Designing a minibinder for a RimI-like acetylase

The target is a ribosomal protein S18 acetylase RimI-like enzyme, with this sequence: MEYVVIEPDAVSEPNLRADLLDTWIAATDAGGSVGFTAPAPVHLVAETLDLALDRVAAGKDLLGVLHNGERYVGMGMLVSSNSPLNPHWRTVLRVMVHPKYQGGGAGRILMDGLRRSAVELGLEQLMLTVRDGNSLEQFYGKLGYRVVGTHPRAVRVAEDDYRDELMLVTDLT

The starting minibinder has this sequence: HLIEDIEIYARSDRRIIIRVRVAEGADLTADEVLELMKEAIPSKILEGARLRETWKKGNVFYFVFQR

Computed backbone of the complex, before any changes:
């Protein structure tokens, strides 16, 4: 299992898009908190992935991926802001590992890689959000993230089913 | 002639997404395009798969099959 940064000129590699699309659909169908609810609306996932890859190709966002020797099996992004006041931190978004390839520390390998990439970019802080749901808070806590806020009822996962989101940060310096 | 191009848009061990471009101005339904596409490709490609989702953008149709 290897962490790899996808350079802007490598975004068009044929297997990358297909593997990441499959990963996102599978993670969604397994109930992951990855921006959609099961069953994954494939056309919306595909469209969202294409927009995300366009930002990587433009040099705006960093894409880190996991490769298991056969295919890409995980992703995460360091998403930049257009604000001149935010150059020192980025948001970690779209963190997922394909359900079939989870375990063996894959999530930690991915997050350790993203942290190294953030340091290499000269960033001073990373921010992310998680649904209030215990295991993800503990996972990121072990990686040095701390809760700095709660956004009550931040997402609606079904009619009359709202979930809070926790805002977490980690200092890189 | 009605079907101008058929390609595998994405493939994994459980899913195949097929992209079909039809002639501009062809008045074809998704079901009609699906049947024409099935006639034009080897039947082995879709073996054991069921249609999960269809969408279109202009004259391009997408078919998601899943095993």
């Amino acid at each position: 299992m290897e962490y790899v940064v996808i350079e802007p000129d490598a975004v068009s590699e044929p297997n990358l898009r297909a593997d990441l699309l499959d990963t996102w659909i599978a993670a969604t169908d397994a109930g992951g908190s990855v921006g959609f609810t099961a069953p994954a609306p494939v056309h919306l996932v595909a469209e969202t992935l294409d927009l995300a890859l366009d930002r990587v190709a433009a040099g705006k966002d960093l894409l880190g991926v996991l490769h298991n020797g056969e295919r890409y099996v995980g992703m995460g992004m360091l998403v930049s802001s257009n604000s001149p006041l935010n150059p020192h931190w980025r948001t970690v978004l779209r963190v997922m590992v394909h359900p079939k390839y989870q375990g063996g520390g894959a999530g930690r390998i991915l997050m350790d890689g993203l942290r190294r990439s953030a340091v290499e970019l000269g960033l001073e802080q990373l921010m992310l959000t998680v649904r209030d749901g215990n295991s993800l808070e503990q996972f990121y806590g072990k990686l040095g993230y701390r809760v700095v806020g709660t956004h009550p009822r931040a997402v609606r996962v079904a009619e009359d089913d709202y979930r809070d989101e926790l805002m977490l940060v980690t200092d890189l310096t | 002639h009605l079907i101008e191009d058929i390609e595998i848009y994405a493939r994994s061990d459980r899913r195949i997404i097929i992209r079909v471009r039809v002639a501009e101005g062809a008045d074809l339904t998704a079901d009609e395009v699906l049947e024409l596409m099935k006639e034009a490709i080897p039947s082995k490609i879709l073996e054991g798969a069921r249609l999960r989702e269809t969408w279109k953008k202009g004259n391009v149709f997408y078919f998601v099959f899943q095993r």

All structures and binding effects described here come from computation, and none has been measured in a laboratory.

What happens when the binder receives S12E and E53D? This mutant is much less likely to bind, by the model, and has no reliable placement on the target. In the first strand, Ser12 hydrogen-bonds to the target's Asp22, which glutamate might repel. In the third strand, Glu53 bonds to the backbone of the target's Val42 and His43, which the shorter aspartate may struggle to reach. Either substitution could be responsible.

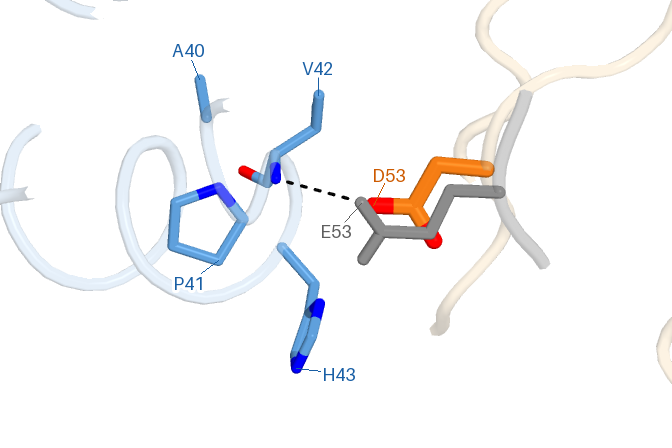
E53D beside the target's Ala40, Pro41, Val42 and His43, with the old side chain gray, the new one orange and target residues blue. Throughout, dashed lines are the polar contacts of just the one model drawn; the discussion ignores those that don't recur across predictions.

How does R15K fare? Predicted binding is much weaker, with no dependable pose. Arg15, in the binder's second strand, forms a salt bridge and a hydrogen bond with the target's Asp22 and lies against its Ile25. Lysine keeps the charge, so charge alone appears insufficient here.

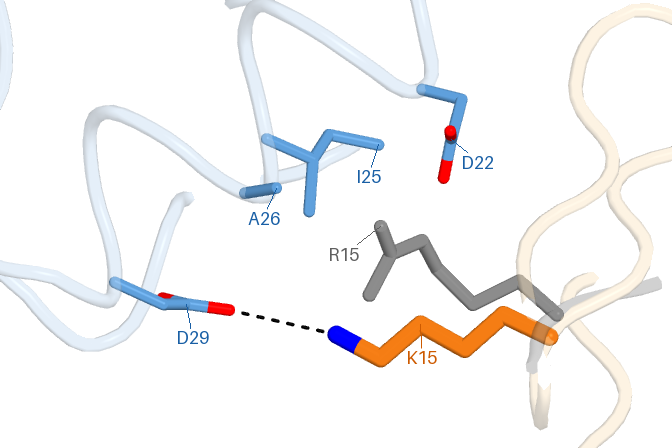
R15K with the target's Asp22, Ile25, Ala26 and Asp29.

What do A10E and R52L do together? The mutant is expected to be a much weaker binder, and its position is uncertain. The binder's Ala10 only grazes the target's Ala18 and Leu21. Its Arg52, in the third strand, makes a salt bridge to the target's Asp29 and a hydrogen bond to the backbone of Ala40. Leucine can make neither, though the added glutamate may also matter.

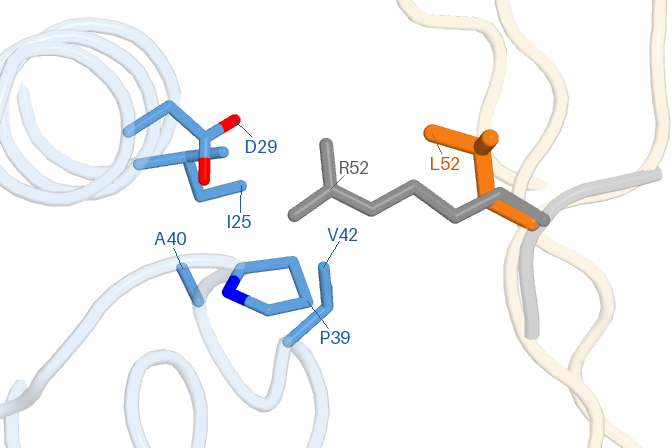
R52L, overlaid on the earlier pose, with the target's Ile25, Asp29, Ala40 and Val42.

What about K57R, in the third strand? By the model, binding becomes much less likely, and no convincing complex forms. The binder's Lys57 has no lasting contact with the target, so the contacts do not explain this result.

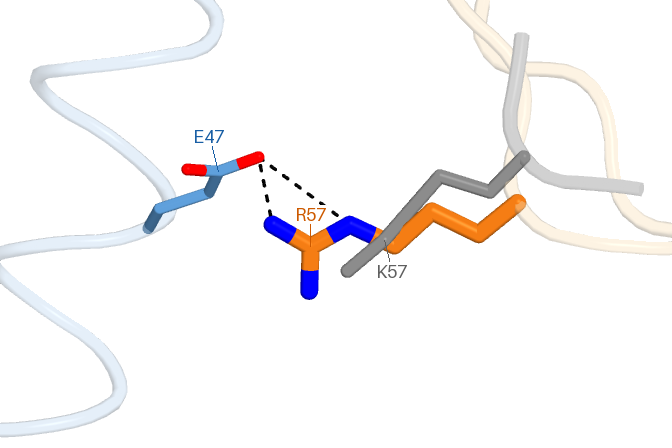
K57R near the target's Glu47.

What follows from R14S with K56R? Predicted binding is stronger, and this mutant becomes the working design. Neither loop position 14 nor strand position 56 holds a steady target contact, before or after. The binder's Arg15 does gain a salt bridge to the target's Asp29, suggesting an indirect benefit that cannot be assigned to either substitution.

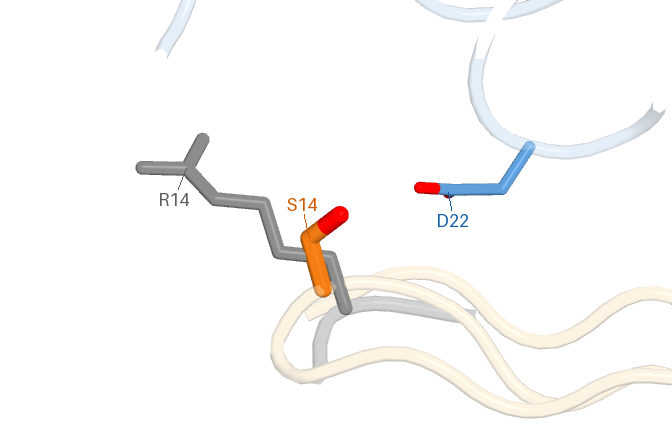
R14S near the target's Asp22.

How does R15L compare with the working design? It is expected to be a stronger binder and is carried forward. The salt bridges to the target's Asp22 and Asp29 disappear, and leucine rests against Leu21, Asp22 and Ile25 on the target's helix. The binder's Ser12 trades its hydrogen bond to Asp22 for bonds to the target's Asp19 and Arg71, and now touches Ala18. Covering the helix's nonpolar side chains, together with this rearrangement, seems to outweigh the lost charge pairs.

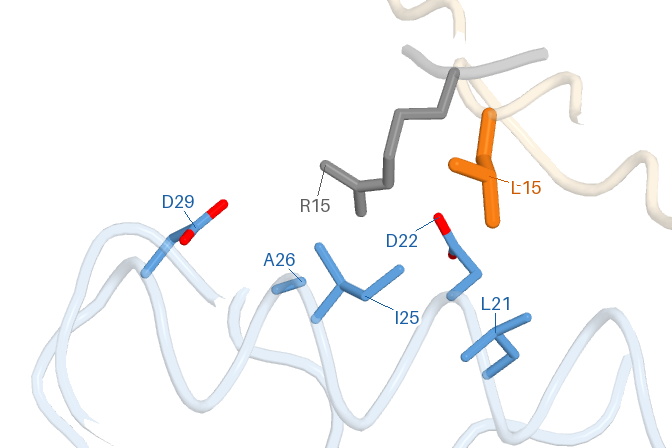
R15L with the target's Leu21, Asp22, Ile25 and Asp29.

What is the effect of S12T and L15Y? The mutant is far less likely to bind, by the model, which cannot place it reliably. Threonine adds a methyl group where Ser12 sits against the target's Ala18 and Asp22, and tyrosine puts a large ring where Leu15 meets the same helix. Crowding at either site is plausible.

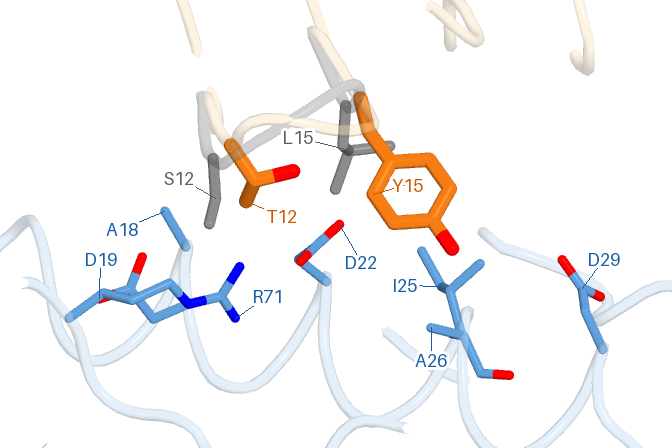
S12T and L15Y, overlaid on the earlier pose, with the target's Ala18, Asp19, Asp22, Ile25 and Arg71.

Where do D13L and E53Q lead? Predicted binding is much weaker, and the pose is unresolved. The binder's loop residue Asp13, although close to the like-charged target Asp22, forms salt bridges with the target's Arg71 and Lys100 and a hydrogen bond with Tyr101. Leucine cannot supply these. Glutamine keeps the length of Glu53 but lacks its charge, so both substitutions may cost something.

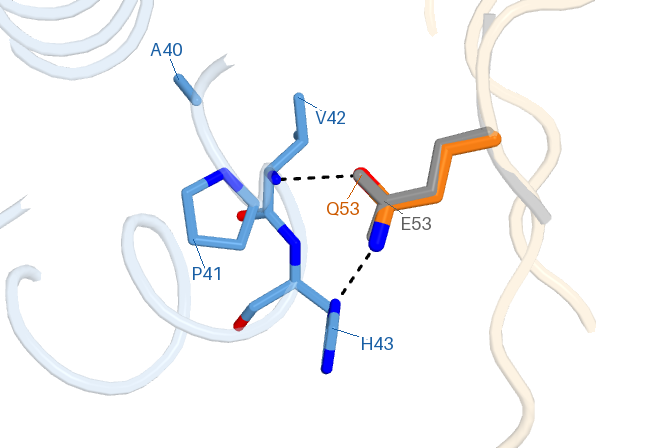
E53Q with the target's Ala40, Pro41, Val42 and His43.

What if R52L is paired with A10L? This mutant is expected to bind much more weakly and has no trustworthy pose. Leucine may be too bulky where the binder's Ala10 touches the target's Ala18. Meanwhile, the polar links from Arg52 to the target's Asp29 and Ala40 are again removed, leaving two possible causes.

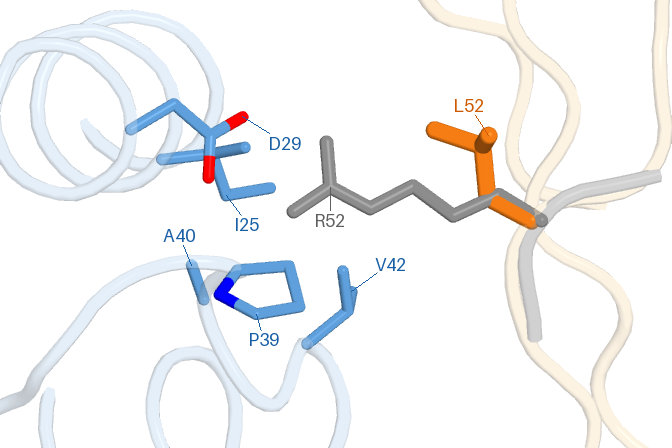
R52L, overlaid on the earlier pose, with the target's Ile25, Asp29, Ala40 and Val42.

What does E53F do alone? Binding is much less likely, by the model, with no settled arrangement of the chains. The binder's Glu53 touches the target's Val42 and hydrogen-bonds to His43 and to the backbone of both. This is the start of a helix, where exposed backbone NH groups suit a carboxylate. Phenylalanine probably loses out because it adds bulk and cannot accept those bonds.

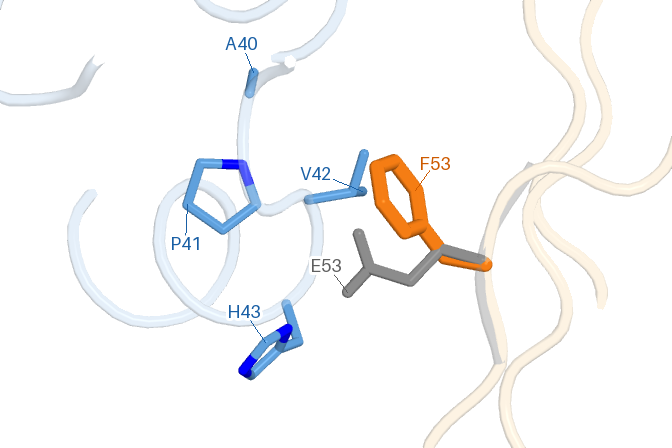
E53F, overlaid on the earlier pose, with the target's Ala40, Pro41, Val42 and His43.

How do Y9I and L15K affect the design? Predicted binding is far weaker, and the binder's placement is doubtful. Tyr9, in its first strand, lies against the target's Arg17 and hydrogen-bonds to Arg17 and Asp50. Isoleucine lacks the ring and hydroxyl, while lysine brings a charge beside the target's Leu21 and Ile25. Their effects cannot be separated.

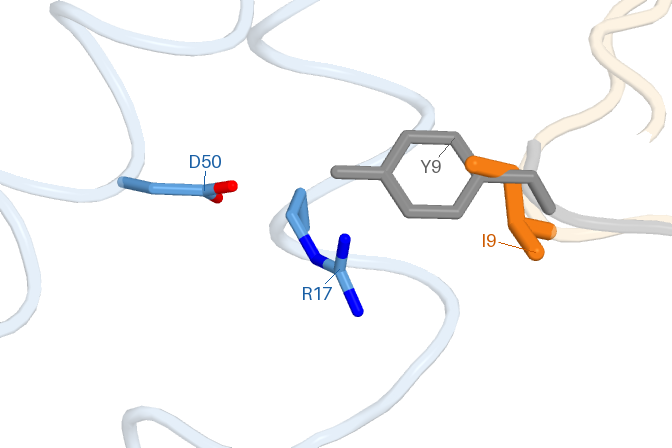
Y9I, overlaid on the earlier pose, with the target's Arg17 and Asp50.

What comes of R52L with V64Y? Predicted binding is about the same, and the working design stays. Leu52 only brushes the target's Ile25 and Val42. In the fourth strand, however, Tyr64 reaches the target's Leu21, Val42, His43 and Ala46, where valine met only Val42. The binder shifts, and its Arg11 gains a backbone hydrogen bond with the target's Pro14. The ring's broader contact may offset the loss of arginine, though V64Y is not tested alone.

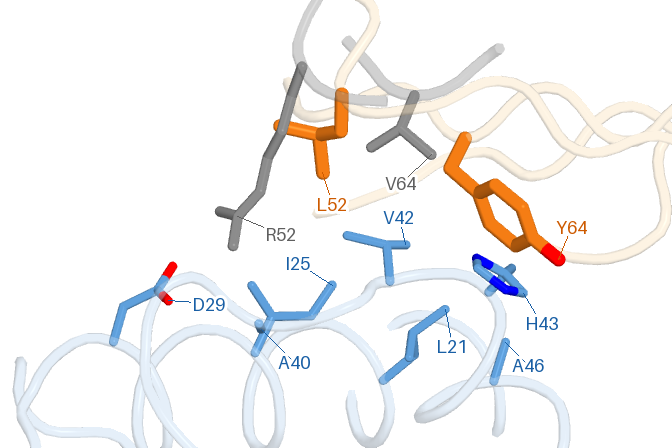
V64Y and R52L with the target's Leu21, Ile25, Asp29, Val42, His43 and Ala46.

What happens with R21K and E53D? The mutant is expected to be a much weaker binder. Position 21, in the binder's second strand, makes no steady target contact either way. Asp53 still bonds to the target's His43 and the Val42 backbone, but loses the His43 backbone bond and the snug contact with Val42. The binder's Ser12 also loses its hold on the target's Ala18, Asp19 and Arg71. Aspartate's shorter reach is a likely cause, although R21K is not excluded.

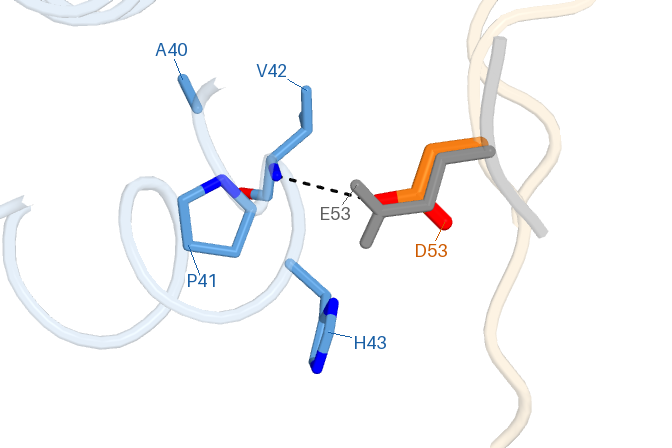
E53D with the target's Ala40, Pro41, Val42 and His43.

How does the pair S12N and I45L do? It is more likely to bind, by the model, and becomes the working design. Asn12 keeps the contact with the target's Ala18 and the hydrogen bond to Asp19, but lets go of Asp22 and Arg71. Loop position 45 has no steady target contact in either form. The binder's Tyr9 loses a hydrogen bond to the target's Arg17, while its Asp13 no longer lies close to the target's Asp22 or against Arg71. Relief of repulsion between the aspartates may help, but neither substitution can be credited alone.

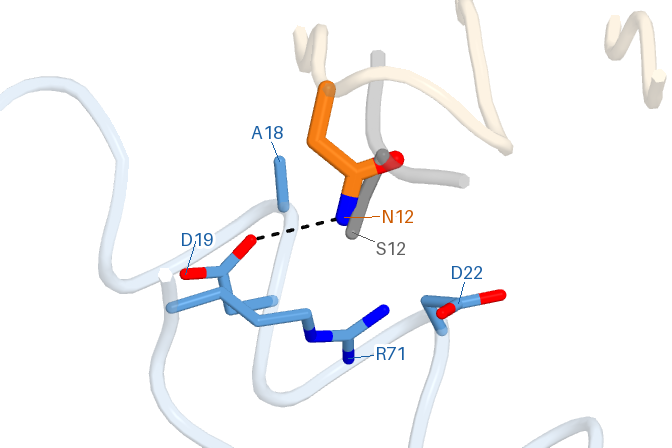
S12N with the target's Ala18, Asp19, Asp22 and Arg71.

And L2E with L36R? Predicted binding is essentially unchanged, so neither is kept. These positions, in a binder loop and its first helix, have no lasting target contact before or after, which probably explains their tolerance of charge.

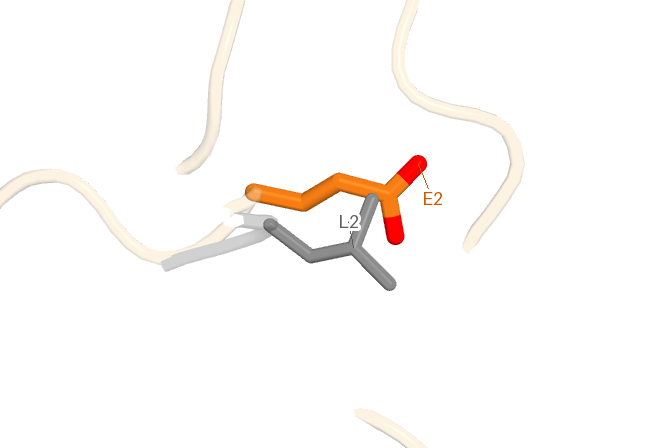
L2E, with no target residue near enough to be drawn.

What does R52S do by itself? Predicted binding is much weaker. Serine keeps none of arginine's contacts with the target's Asp29, Ala40 and Val42. The binder's Leu15 also leaves the target's Ile25, and its Glu53 and Trp55 each lose a contact with the target's Val42. New contacts along the first strand evidently do not compensate, suggesting that Arg52 steadies this side of the interface.

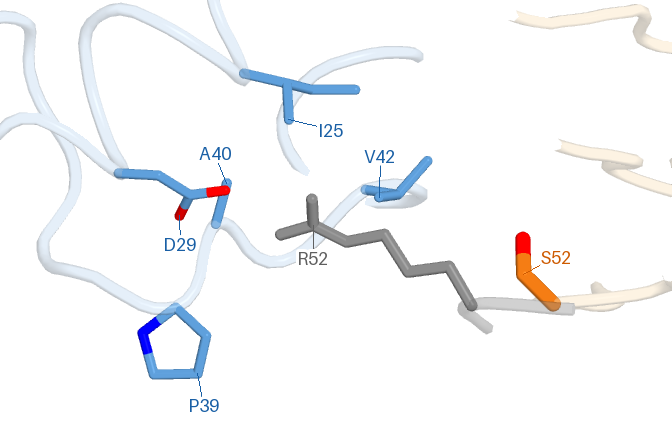
R52S with the target's Ile25, Asp29, Ala40 and Val42.

What about I3V and I18L? The mutant is about as likely to bind as the working design, by the model, and is not adopted. Both substitutions, in a loop and the second strand, preserve nonpolar character at positions with no steady target contact.

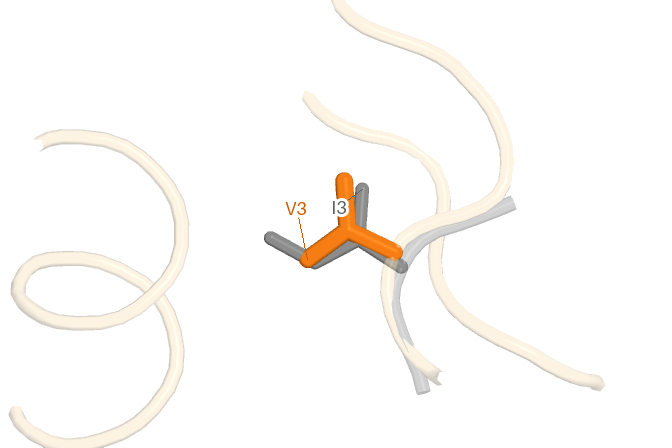
I3V, with no target residue within drawing range.

How does I17V fare alongside R52M? A much weaker binder is expected. In the second strand, Ile17 grazes the target's Leu21 and Val42, and valine grazes only Leu21. Methionine is long but uncharged and holds no steady contact. The binder's Leu15 loses the target's Ile25, and its Glu53 loses the bonds to the target's backbone. The resemblance to R52S points toward the missing arginine, though I17V may contribute.

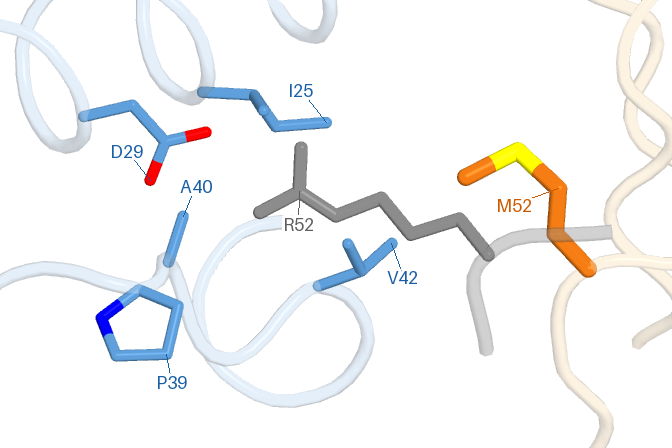
R52M with the target's Ile25, Asp29, Ala40 and Val42.

What do Y9R and L15I do? Predicted binding is weaker, and the working design stays. The binder's Arg9 keeps the backbone hydrogen bond to the target's Arg17, but puts like charges together and loses tyrosine's close fit and its bond to the target's Asp50. Ile15 touches the target's Leu21 and Asp22 but misses Ile25. Either substitution could account for the decline.

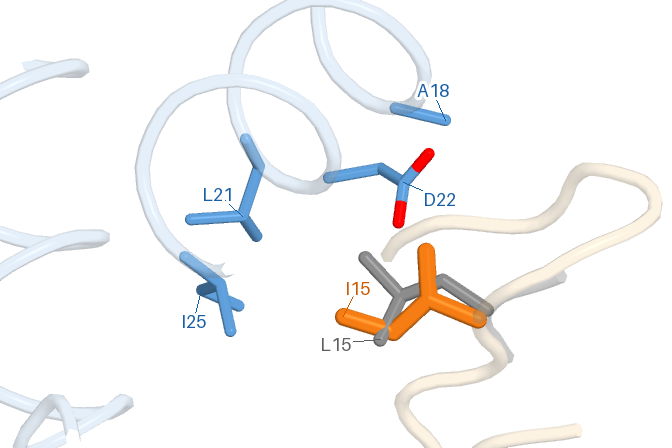
L15I with the target's Ala18, Leu21, Asp22 and Ile25.

The best design overall carries S12N, R14S, R15L, I45L and K56R. It has a confidently modelled interface and is expected to be a much stronger binder than the starting design. Its sequence is: HLIEDIEIYARNDSLIIIRVRVAEGADLTADEVLELMKEAIPSKLLEGARLRETWRKGNVFYFVFQR

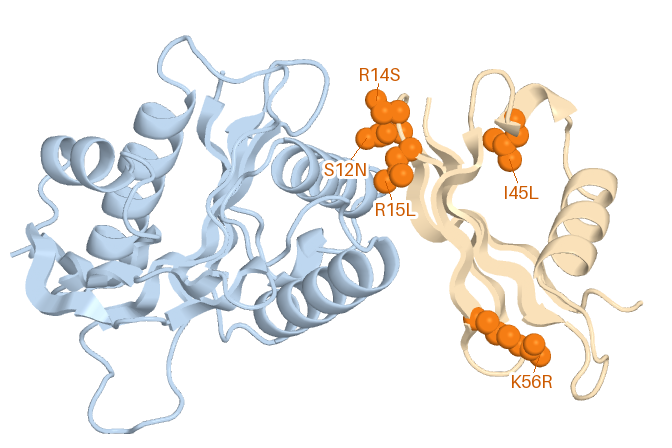
The final complex, with the target pale blue, the binder pale orange and side chains that differ from the start as orange spheres.

What does this target want from a binder? Along the target helix spanning Arg17 to Asp29, the predictions favor leucine at binder position 15, covering Leu21 and Ile25. They also support Tyr9 against the target's Arg17 and Asp50, a small Ala10 against Ala18, and a compact polar residue such as Asn12 bonding to Asp19, though these three positions are only varied in paired substitutions.

Around the target's Val42, the predictions favor binder Arg52 linking Asp29 to the Ala40 backbone, Glu53 accepting hydrogen bonds at the start of the helix, and nonpolar contact from Trp55 and Val64. They disfavor lysine at position 15, arginine at 57, and a shorter or aromatic side chain at 53. Removing Arg52 is also best avoided, since predicted binding holds up without it only alongside Tyr64 in a shifted pose.